The starting design is a 93-residue helical minibinder directed at an extracellular solute-binding protein from Saccharibacillus.

Target sequence: MKRKKMGIWMLLIASILMLAGCGKEDGVLIFMSDKASSSREGIDVIQEKLNADVPDLKAEFNYSPMFDLQKVLVEYAAGGNSIVILPEDSIKIYGKDGAHVVLDDYFDQADYPDGVFESGVLKDGDRDATLEKHLFGIPVKDMKMFQDAGYTPDGMLACVLINAPDKDAAIKVLQKLAEG

Starting binder: SAVDRIARVLRASDNERARELAEELRRRAALSEIDEADEQALSKLAGLMERLARKAEGGSPELKRKTDNILIVLTKLVFRYWELKKAQREAAQ

Co-folded model of the target and the binder:
């Protein structure tokens, strides 16, 4: 029997994020804010489907219908979120220093060409991120669950944060969002 | 100020890049318009970074290294936030 301390590492990260105003220690939190007209109704449809299809992942939208740079900073850094869904220009700026997980191993780039771009990768022990071209985000317009809910705002990307409490769970939720 | 709190966490790090970022943060803060809402947002970040550093005390070398990487990324998110705020202001003109 192999006993791995993987759960202790995840709990340390989760407890840190809990003090940033997030009351939930597990689950996949999704912060979403768009800069245009928004659809609480569309998000509610998607939330219901996630609850029905992958209840064990405890995916939960934190939907902010008005884009606010200060709110976005707080949610990026201190909100306990695993996934952010934001305007492309914000994603590309915040990604320059390695904030987002490289998605190449989990999705086919050919399916999501508008999510392939040059962004930062910070490797352990490096002083600074280096720019590499990878799949970093999934365009909302290409996500099956958003399409089915009738809510496909242009210019939005979904990314997994490097400080996600459970990266594997976050990837599974993102795959569910993208594939339906 | 929240900037002073963040810089203090970064200066205490064993990681040289984190310590350099403390001084860069102060320089960039001096060039930025930090209003009351910004101070409140940065205060939440400062609190998180203080707790991260405290929980990493006495931890394994791997935990300390990963914590330092997170502190570096979080600090650079502030730099990108100021960049976005500046760009937004210029686009509205």
């Amino acid at each position: 029997m192999k006993r791995k301390k993987m759960g202790i590492w995840m709990l340390l990260i989760a407890s840190i994020l809990m003090l940033a105003g997030c009351g939930k220690e597990d689950g996949v939190l999704i912060f979403m804010s768009d800069k245009a007209s928004s659809s609480r109704e569309g998000i509610d449809v998607i939330q219901e489907k996630l609850n029905a299809d992958v209840p064990d992942l405890k995916a939960e939208f934190n939907y902010s219908p008005m884009f606010d740079l200060q709110k976005v900073l707080v949610e990026y850094a201190a909100g306990g979120n695993s996934i952010v869904i934001l305007p492309e220009d914000s994603i590309k700026i915040y990604g320059k220093d390695g904030a987002h997980v490289v998605l190449d191993d989990y999705f086919d780039q050919a399916d999501y060409p508008d999510g392939v771009f040059e962004s930062g990768v910070l490797k352990d022990g490096d002083r600074d991120a280096t720019l590499e071209k990878h799949l970093f985000g999934i365009p909302v317009k290409d996500m099956k669950m958003f399409q089915d809910a009738g809510y496909t705002p242009d210019g939005m990307l979904a990314c997994v944060l490097i400080n996600a409490p459970d990266k594997d769970a976050a990837i599974k939720v993102l795959q569910k969002l993208a594939e339906g | 100020s929240a900037v002073d709190r963040i810089a203090r966490v970064l200066r205490a790090s064993d990681n040289e890049r984190a310590r350099e970022l403390a001084e860069e943060l102060r320089r960039r803060a001096a060039l930025s318009e930090i209003d009351e809402a910004d101070e409140q947002a940065l205060s939440k970040l400062a609190g998180l970074m203080e707790r991260l550093a405290r929980k990493a005390e006495g931890g394994s070398p791997e935990l300390k290294r990963k914590t330092d990487n997170i502190l570096i990324v979080l600090t650079k998110l502030v730099f990108r936030y100021w960049e976005l705020k500046k760009a937004q202001r210029e686009a509205a003109q």

All structures and effects here come from comparing computed models of the interface, and none is measured.

Binder helix 4 supplies most of the interface. Its early turns meet target loop residues Leu122 and Asp124, its middle lies against target Tyr76, Ala77 and Tyr94, and its far end covers target Leu69 and Ile93. Binder helix 3 runs alongside, reaching target Gln70 and Ala78, while helix 2 approaches target Arg127 and Asp128. Every replacement is made in the binder, and each mutant is compared with the template, the best design so far.

## Mutant 1

Arg17Gly/Asp35Gln/Lys85Arg changes three separate sites. Arg17, in helix 2, forms a salt bridge with target Asp128 but also lies against the like-charged target Arg127. Loop residue Asp35 only grazes target Gln70, as Lys85 does target Leu69.

Predicted binding is stronger, and this becomes the template. The new residues make little contact, but binder Lys76 gains a hydrogen bond to the backbone of target Arg127, and binder Ala37 meets target Gln70. Relief of charge repulsion is a plausible cause, though no replacement is isolated.

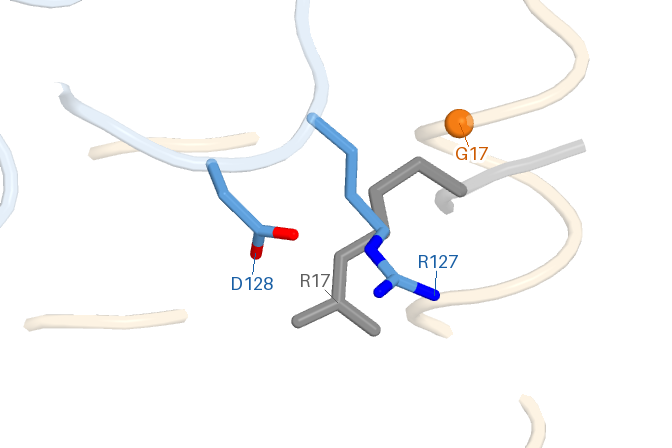
Arg17Gly beside target Arg127 and Asp128, with the old side chain gray, the new residue orange and the target blue. Throughout, dashed lines are the polar contacts of just the one model drawn; the discussion ignores those that don't recur across predictions.

## Mutant 2

Leu42Met/Arg51Met alters helix 3, where Leu42 brushes target Leu73 and Arg51 has no lasting contact.

Predicted binding is essentially unchanged, and the template stays. Neither methionine engages the target, which suggests that both sites are peripheral.

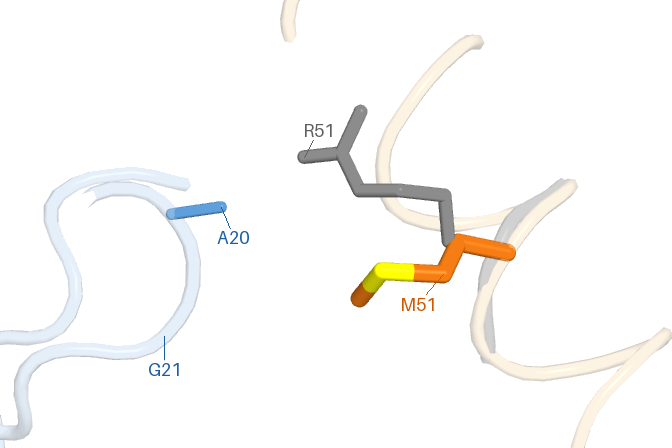
Arg51Met, shown with target Ala20 and Gly21.

## Mutant 3

In Lys55Arg/Val78Ser/Leu84Phe, the main interface residue is Leu84 of helix 4, nestled against target Leu69, Ile93 and Tyr94. Val78 skims target Leu73, and Lys55 stands clear.

The calculation disfavors this mutant. Phe84 keeps target Leu69 and Ile93 but misses Tyr94, and binder Ala37, Leu48 and Leu74 lose contacts. Arg55 and Ser78 have no steady partner. The rigid ring may fit less well than leucine, although the other replacements could contribute.

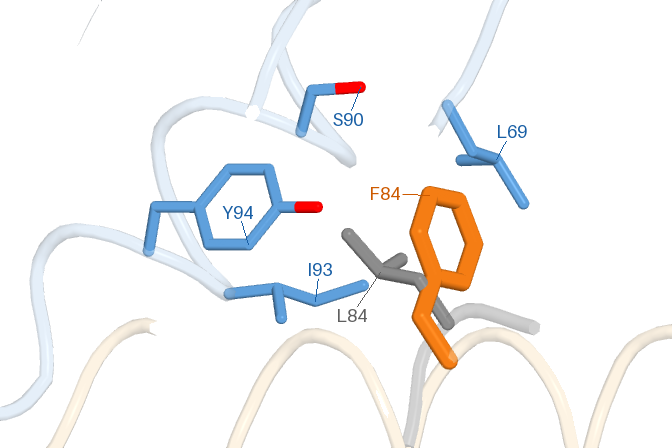
Leu84Phe among target Leu69, Ser90, Ile93 and Tyr94.

## Mutant 4

Asp38His/Leu42Met replaces the helix 3 aspartate that hydrogen-bonds to target Gln70, along with the leucine near target Leu73.

The pair is predicted to diminish binding. His38 loses the hydrogen bond, and packing shifts toward target Val74 and Leu122 at the expense of contacts with Ala77 and Ala78. Since Leu42Met is tolerated in mutant 2, the histidine is the likelier cause.

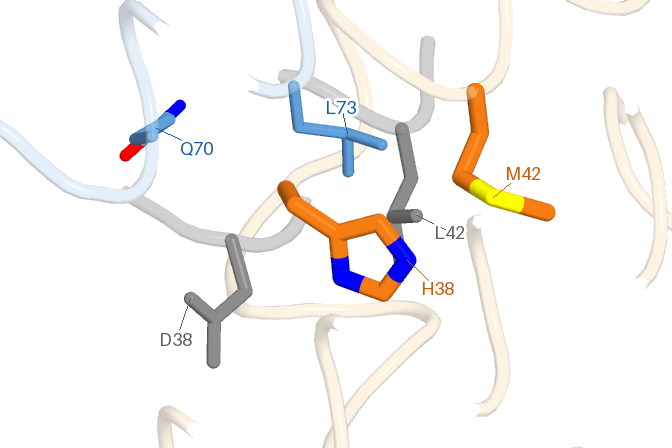
Asp38His and Leu42Met near target Gln70 and Leu73.

## Mutant 5

Leu77Phe enlarges a residue in the middle of helix 4 that rests against target Tyr76, Ala77 and Tyr94.

Predicted binding is much weaker. Phe77 keeps those neighbors and adds target Ala99, but binder Ile72 parts from target Leu122, and binder Val73 from target Gly98. The ring probably needs more room than the site offers and props the helix away from the target loops.

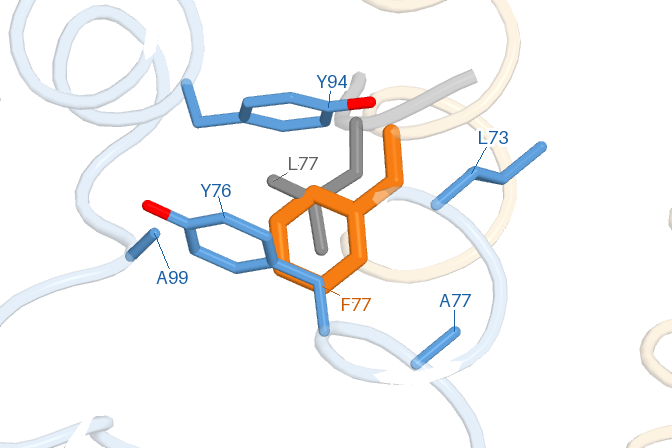
Leu77Phe with target Tyr76, Ala77, Tyr94 and Ala99.

## Mutant 6

Leu48Ala shortens the helix 3 side chain that touches target Ala78.

The replacement is favored by the calculation and joins the template. Ala48 still touches the same residue, so the contacts do not explain the gain. A methyl group may simply let the two helices sit together more comfortably.

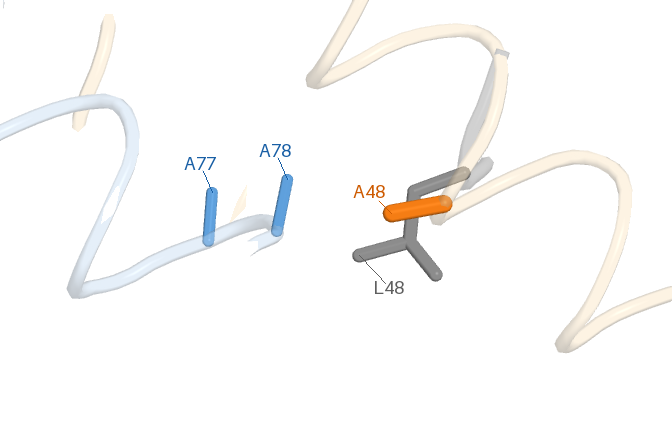
Leu48Ala opposite target Ala77 and Ala78.

## Mutant 7

Ala41Tyr places an aromatic ring on helix 3, where alanine just reaches target Val74.

This is predicted to diminish binding. Tyr41 lies against target Gln70 and Val74, and binder Ile70 gains target Ile162, but binder Gln88 leaves target Leu69. The added bulk may tilt the binder, costing more than the new packing returns.

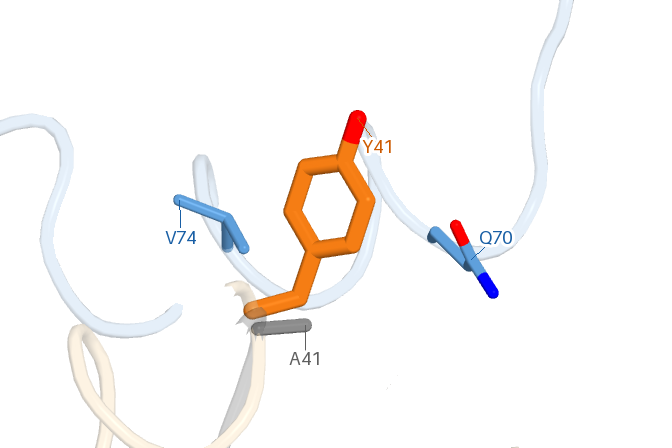
Ala41Tyr beside target Gln70 and Val74.

## Mutant 8

Arg51Lys/Leu77Ile/Trp82Asp combines a change at Leu77, now contacting target Tyr76 and Tyr94, with two at positions outside the interface.

Predicted binding is weaker. Ile77 retains both tyrosines, and Lys51 and Asp82 remain off the target, but binder Tyr81 loses its hydrogen bond to target Gln70. Aspartate is a poor helix former and might unsettle that turn, though this mutant cannot separate the causes.

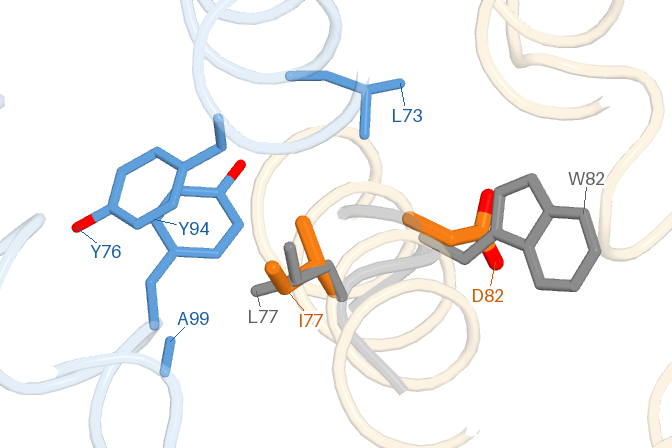
Leu77Ile and Trp82Asp with target Leu73, Tyr76, Tyr94 and Ala99.

## Mutant 9

Leu74His puts a polar ring in place of the helix 4 leucine that leans on target Ala77.

The calculation shows no clear preference, so the template keeps leucine. His74 holds target Ala77 and also reaches Asn163, while helix 3 picks up contacts, including a salt bridge from binder Lys55 to target Glu25. These gains may only offset the cost of partly burying a polar group.

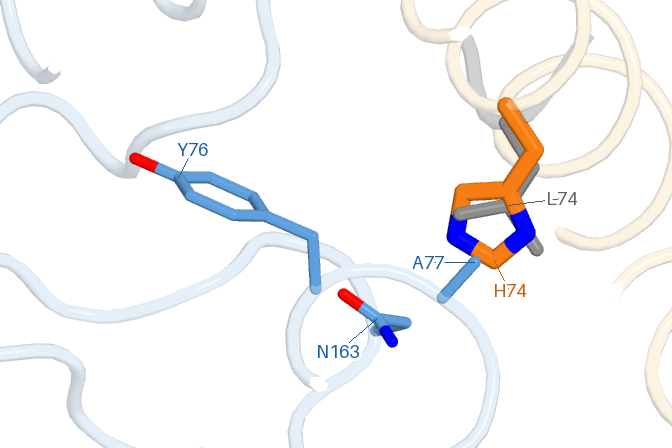
Leu74His near target Tyr76, Ala77 and Asn163.

## Mutant 10

Ala37Arg/Arg80Gln moves a positive charge from helix 4 to helix 3. Ala37 is in glancing contact with target Gln70. Arg80 stretches over target Ile93 and Tyr94 and forms a salt bridge with target Asp97, close to the like-charged Lys96.

Predicted binding stays level, and neither replacement is kept. Gln80 preserves the nonpolar contacts, hydrogen-bonds to target Asp97 and leaves Lys96, while binder Arg37 remains marginal. Losing an attraction and a repulsion together may roughly cancel.

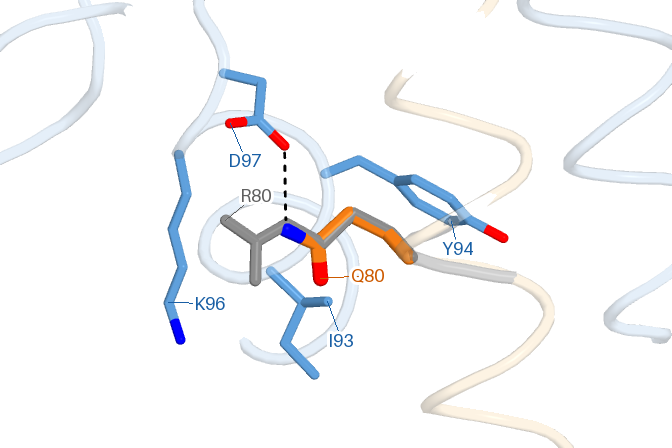
Arg80Gln with target Ile93, Tyr94, Lys96 and Asp97.

## Mutant 11

Leu77Tyr/Arg80Val/Gln88Arg runs along helix 4. Leu77 touches target Tyr76 and Tyr94, Arg80 pairs with target Asp97, and Gln88 meets target Leu69.

The combination is disfavored by the calculation. Tyr77 adds target Ala77 and Ala99, Val80 gives up the salt bridge, and Arg88 keeps target Leu69. Binder Leu84 loses target Tyr94. By analogy with mutant 5, crowding by the ring at position 77 is a reasonable suspect.

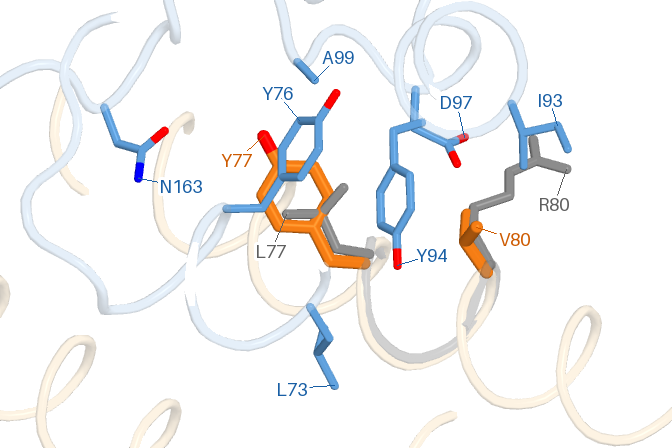
Leu77Tyr and Arg80Val amid target Tyr76, Ile93, Tyr94, Asp97 and Ala99.

## Mutant 12

Leu77Ile, now alone, changes the branching of the side chain facing target Tyr76 and Tyr94.

Predicted binding is about the same, and the template is retained. Ile77 touches both tyrosines, so a similarly sized aliphatic residue appears acceptable. The loss in mutant 8 therefore more likely involves its other replacements, particularly Trp82Asp.

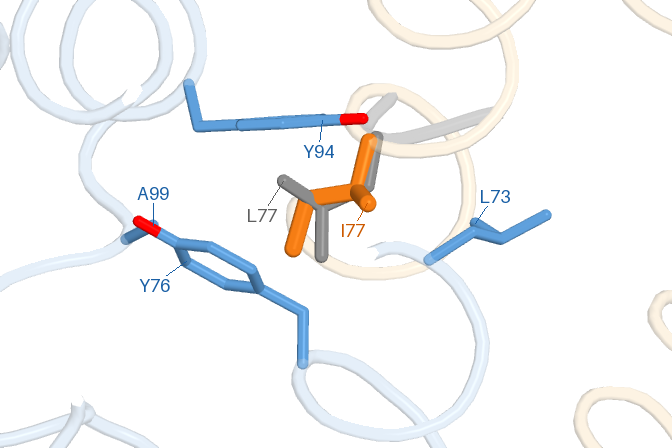
Leu77Ile beside target Leu73, Tyr76, Tyr94 and Ala99.

## Mutant 13

Asp38Glu/Ala41Leu/Leu77Phe enlarges three side chains. Asp38 hydrogen-bonds to target Gln70, Ala41 sits at the edge of target Val74, and Leu77 meets target Tyr76 and Tyr94.

The set is predicted to diminish binding. Glu38 loses the hydrogen bond, Leu41 spreads over target Gln70, Leu73 and Val74, and Phe77 again reaches target Ala99. Binder Lys44 leaves target Val74. Phe77 could account for the decline, but the helix 3 replacements may also matter.

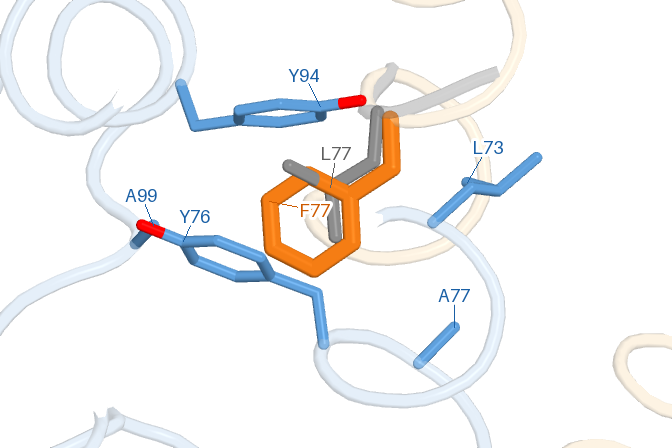
Leu77Phe among target Leu73, Tyr76, Ala77, Tyr94 and Ala99.

## Mutant 14

Lys76His/Arg80Phe/Arg85Tyr exchanges three positive residues of helix 4 for rings. Lys76 touches target Asp97, bonds to the backbone of target Arg127 and forms a salt bridge with target Asp128. Arg80 pairs with target Asp97, and Arg85 grazes target Leu69.

The calculation strongly disfavors this mutant. His76 hydrogen-bonds to the target loop and Phe80 covers target Ile93 and Tyr94, but the salt bridges are gone and Tyr85 has no steady partner. Binder Leu77 and Leu84 both lose target Tyr94. Lost charge pairing and crowding by Phe80 may both contribute.

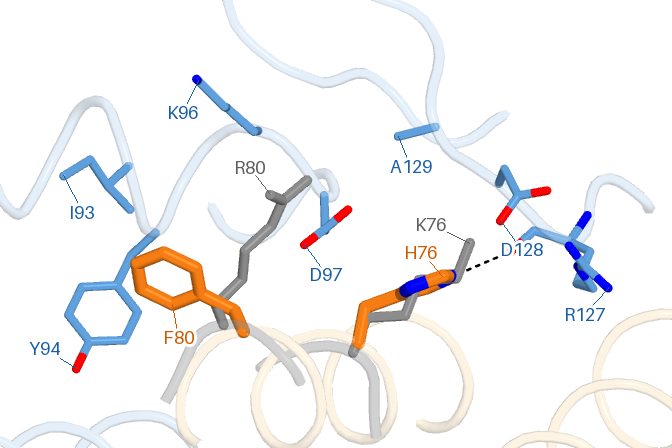
Arg80Phe and Lys76His with target Ile93, Tyr94, Asp97, Arg127 and Asp128.

## Mutant 15

Leu45Val/Arg80Val trims two side chains. Leu45, in helix 3, contacts target Leu73 and Ala77, while Arg80 spans target Ile93, Tyr94, Lys96 and Asp97.

The pair is predicted to boost binding and is carried forward. Val45 keeps its partners, and Val80 retains only target Tyr94. Binder Leu21, Ala41 and Ile70 now reach target Arg127, Gln70 and Ile162, respectively. Smaller side chains may allow closer seating, helped by removing the repulsion with target Lys96, but neither valine is tested alone.

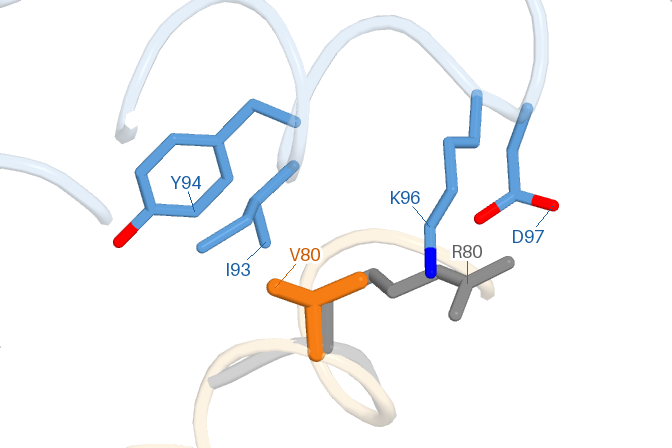
Arg80Val near target Ile93, Tyr94, Lys96 and Asp97.

## Mutant 16

Leu77Ala removes most of the side chain lying against target Tyr76 and Tyr94.

Predicted binding hardly moves, and leucine stays in the template. Ala77 keeps only target Tyr94, while binder Val80 gains target Ile93 and binder Asp38 hydrogen-bonds to target Gln70. Small adjustments seem able to compensate for a gap here more readily than for excess bulk.

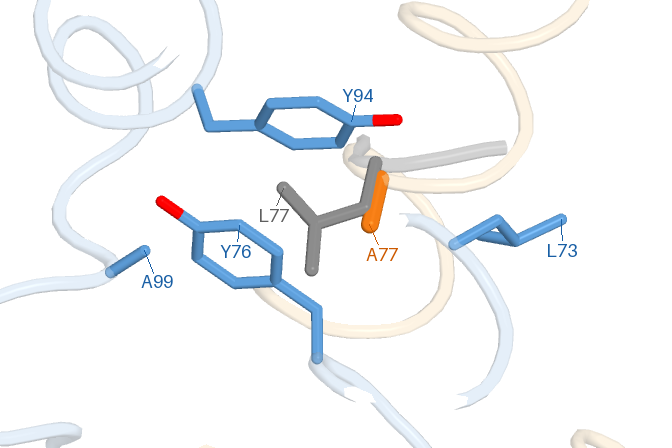
Leu77Ala with target Leu73, Tyr76, Tyr94 and Ala99.

## Mutant 17

Ile70Ser/Val73Thr/Val78Trp alters three nonpolar residues of helix 4. Ile70 rests on target Ile162 and Asn163, Val73 fits against target Gly98, Ala99 and Ile162, and Val78 skims target Leu73.

Predicted binding is far weaker. Ser70 scarcely reaches the former partners, Thr73 loses target Gly98, and Trp78 stays marginal. Binder Gln88 also leaves target Leu69. Hydroxyl groups probably suit the patch around target Ile162 poorly, although a cost from the tryptophan cannot be excluded.

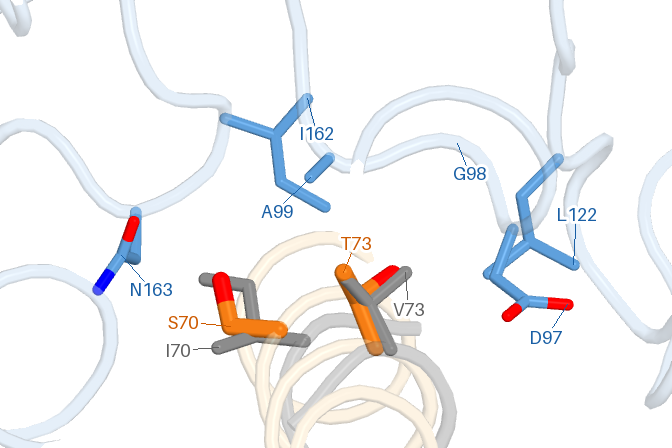
Val73Thr and Ile70Ser beside target Gly98, Ala99, Ile162 and Asn163.

## The final template

Mutant 15 is the best design overall, with much stronger predicted binding than the start. It carries Arg17Gly/Asp35Gln/Leu45Val/Leu48Ala/Arg80Val/Lys85Arg, and its interface is modelled with confidence.

Final binder: SAVDRIARVLRASDNEGARELAEELRRRAALSEIQEADEQALSKVAGAMERLARKAEGGSPELKRKTDNILIVLTKLVFVYWELRKAQREAAQ

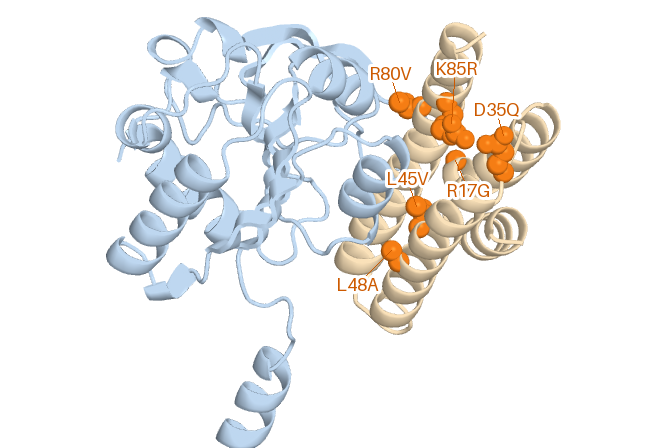
The final complex, with the target pale blue, the binder pale orange and side chains that differ from the start as orange spheres.

The predictions favor a closely seated helix 4 with a largely nonpolar face. Binder Ile70 and Val73 cover the patch around target Ile162, binder Leu77, Val80 and Leu84 meet target Tyr94, and binder Tyr81 lies over target Leu69 and Leu73 while bonding to Gln70. Polar partners hold the charged target loop: binder Lys76 pairs with target Asp128, binder Arg65 and Asn69 with target Asp124, and binder Glu20 with target Arg127.

Compact side chains are preferred on helix 3, with alanine at binder positions 41 and 48, and valine at 45 when combined with Val80. Position 77 accepts leucine, isoleucine or alanine, and position 80 does not need its salt bridge. The favored designs also shed arginines that sit beside positive target residues.

The clearest things to avoid are aromatic rings at binder positions 41 and 77, which add contacts yet weaken predicted binding. With less certainty, because the replacements come in groups, the predictions also argue against phenylalanine at 80 or 84, small polar residues at 70 and 73, aspartate at 82, and giving up Asp38 or Lys76.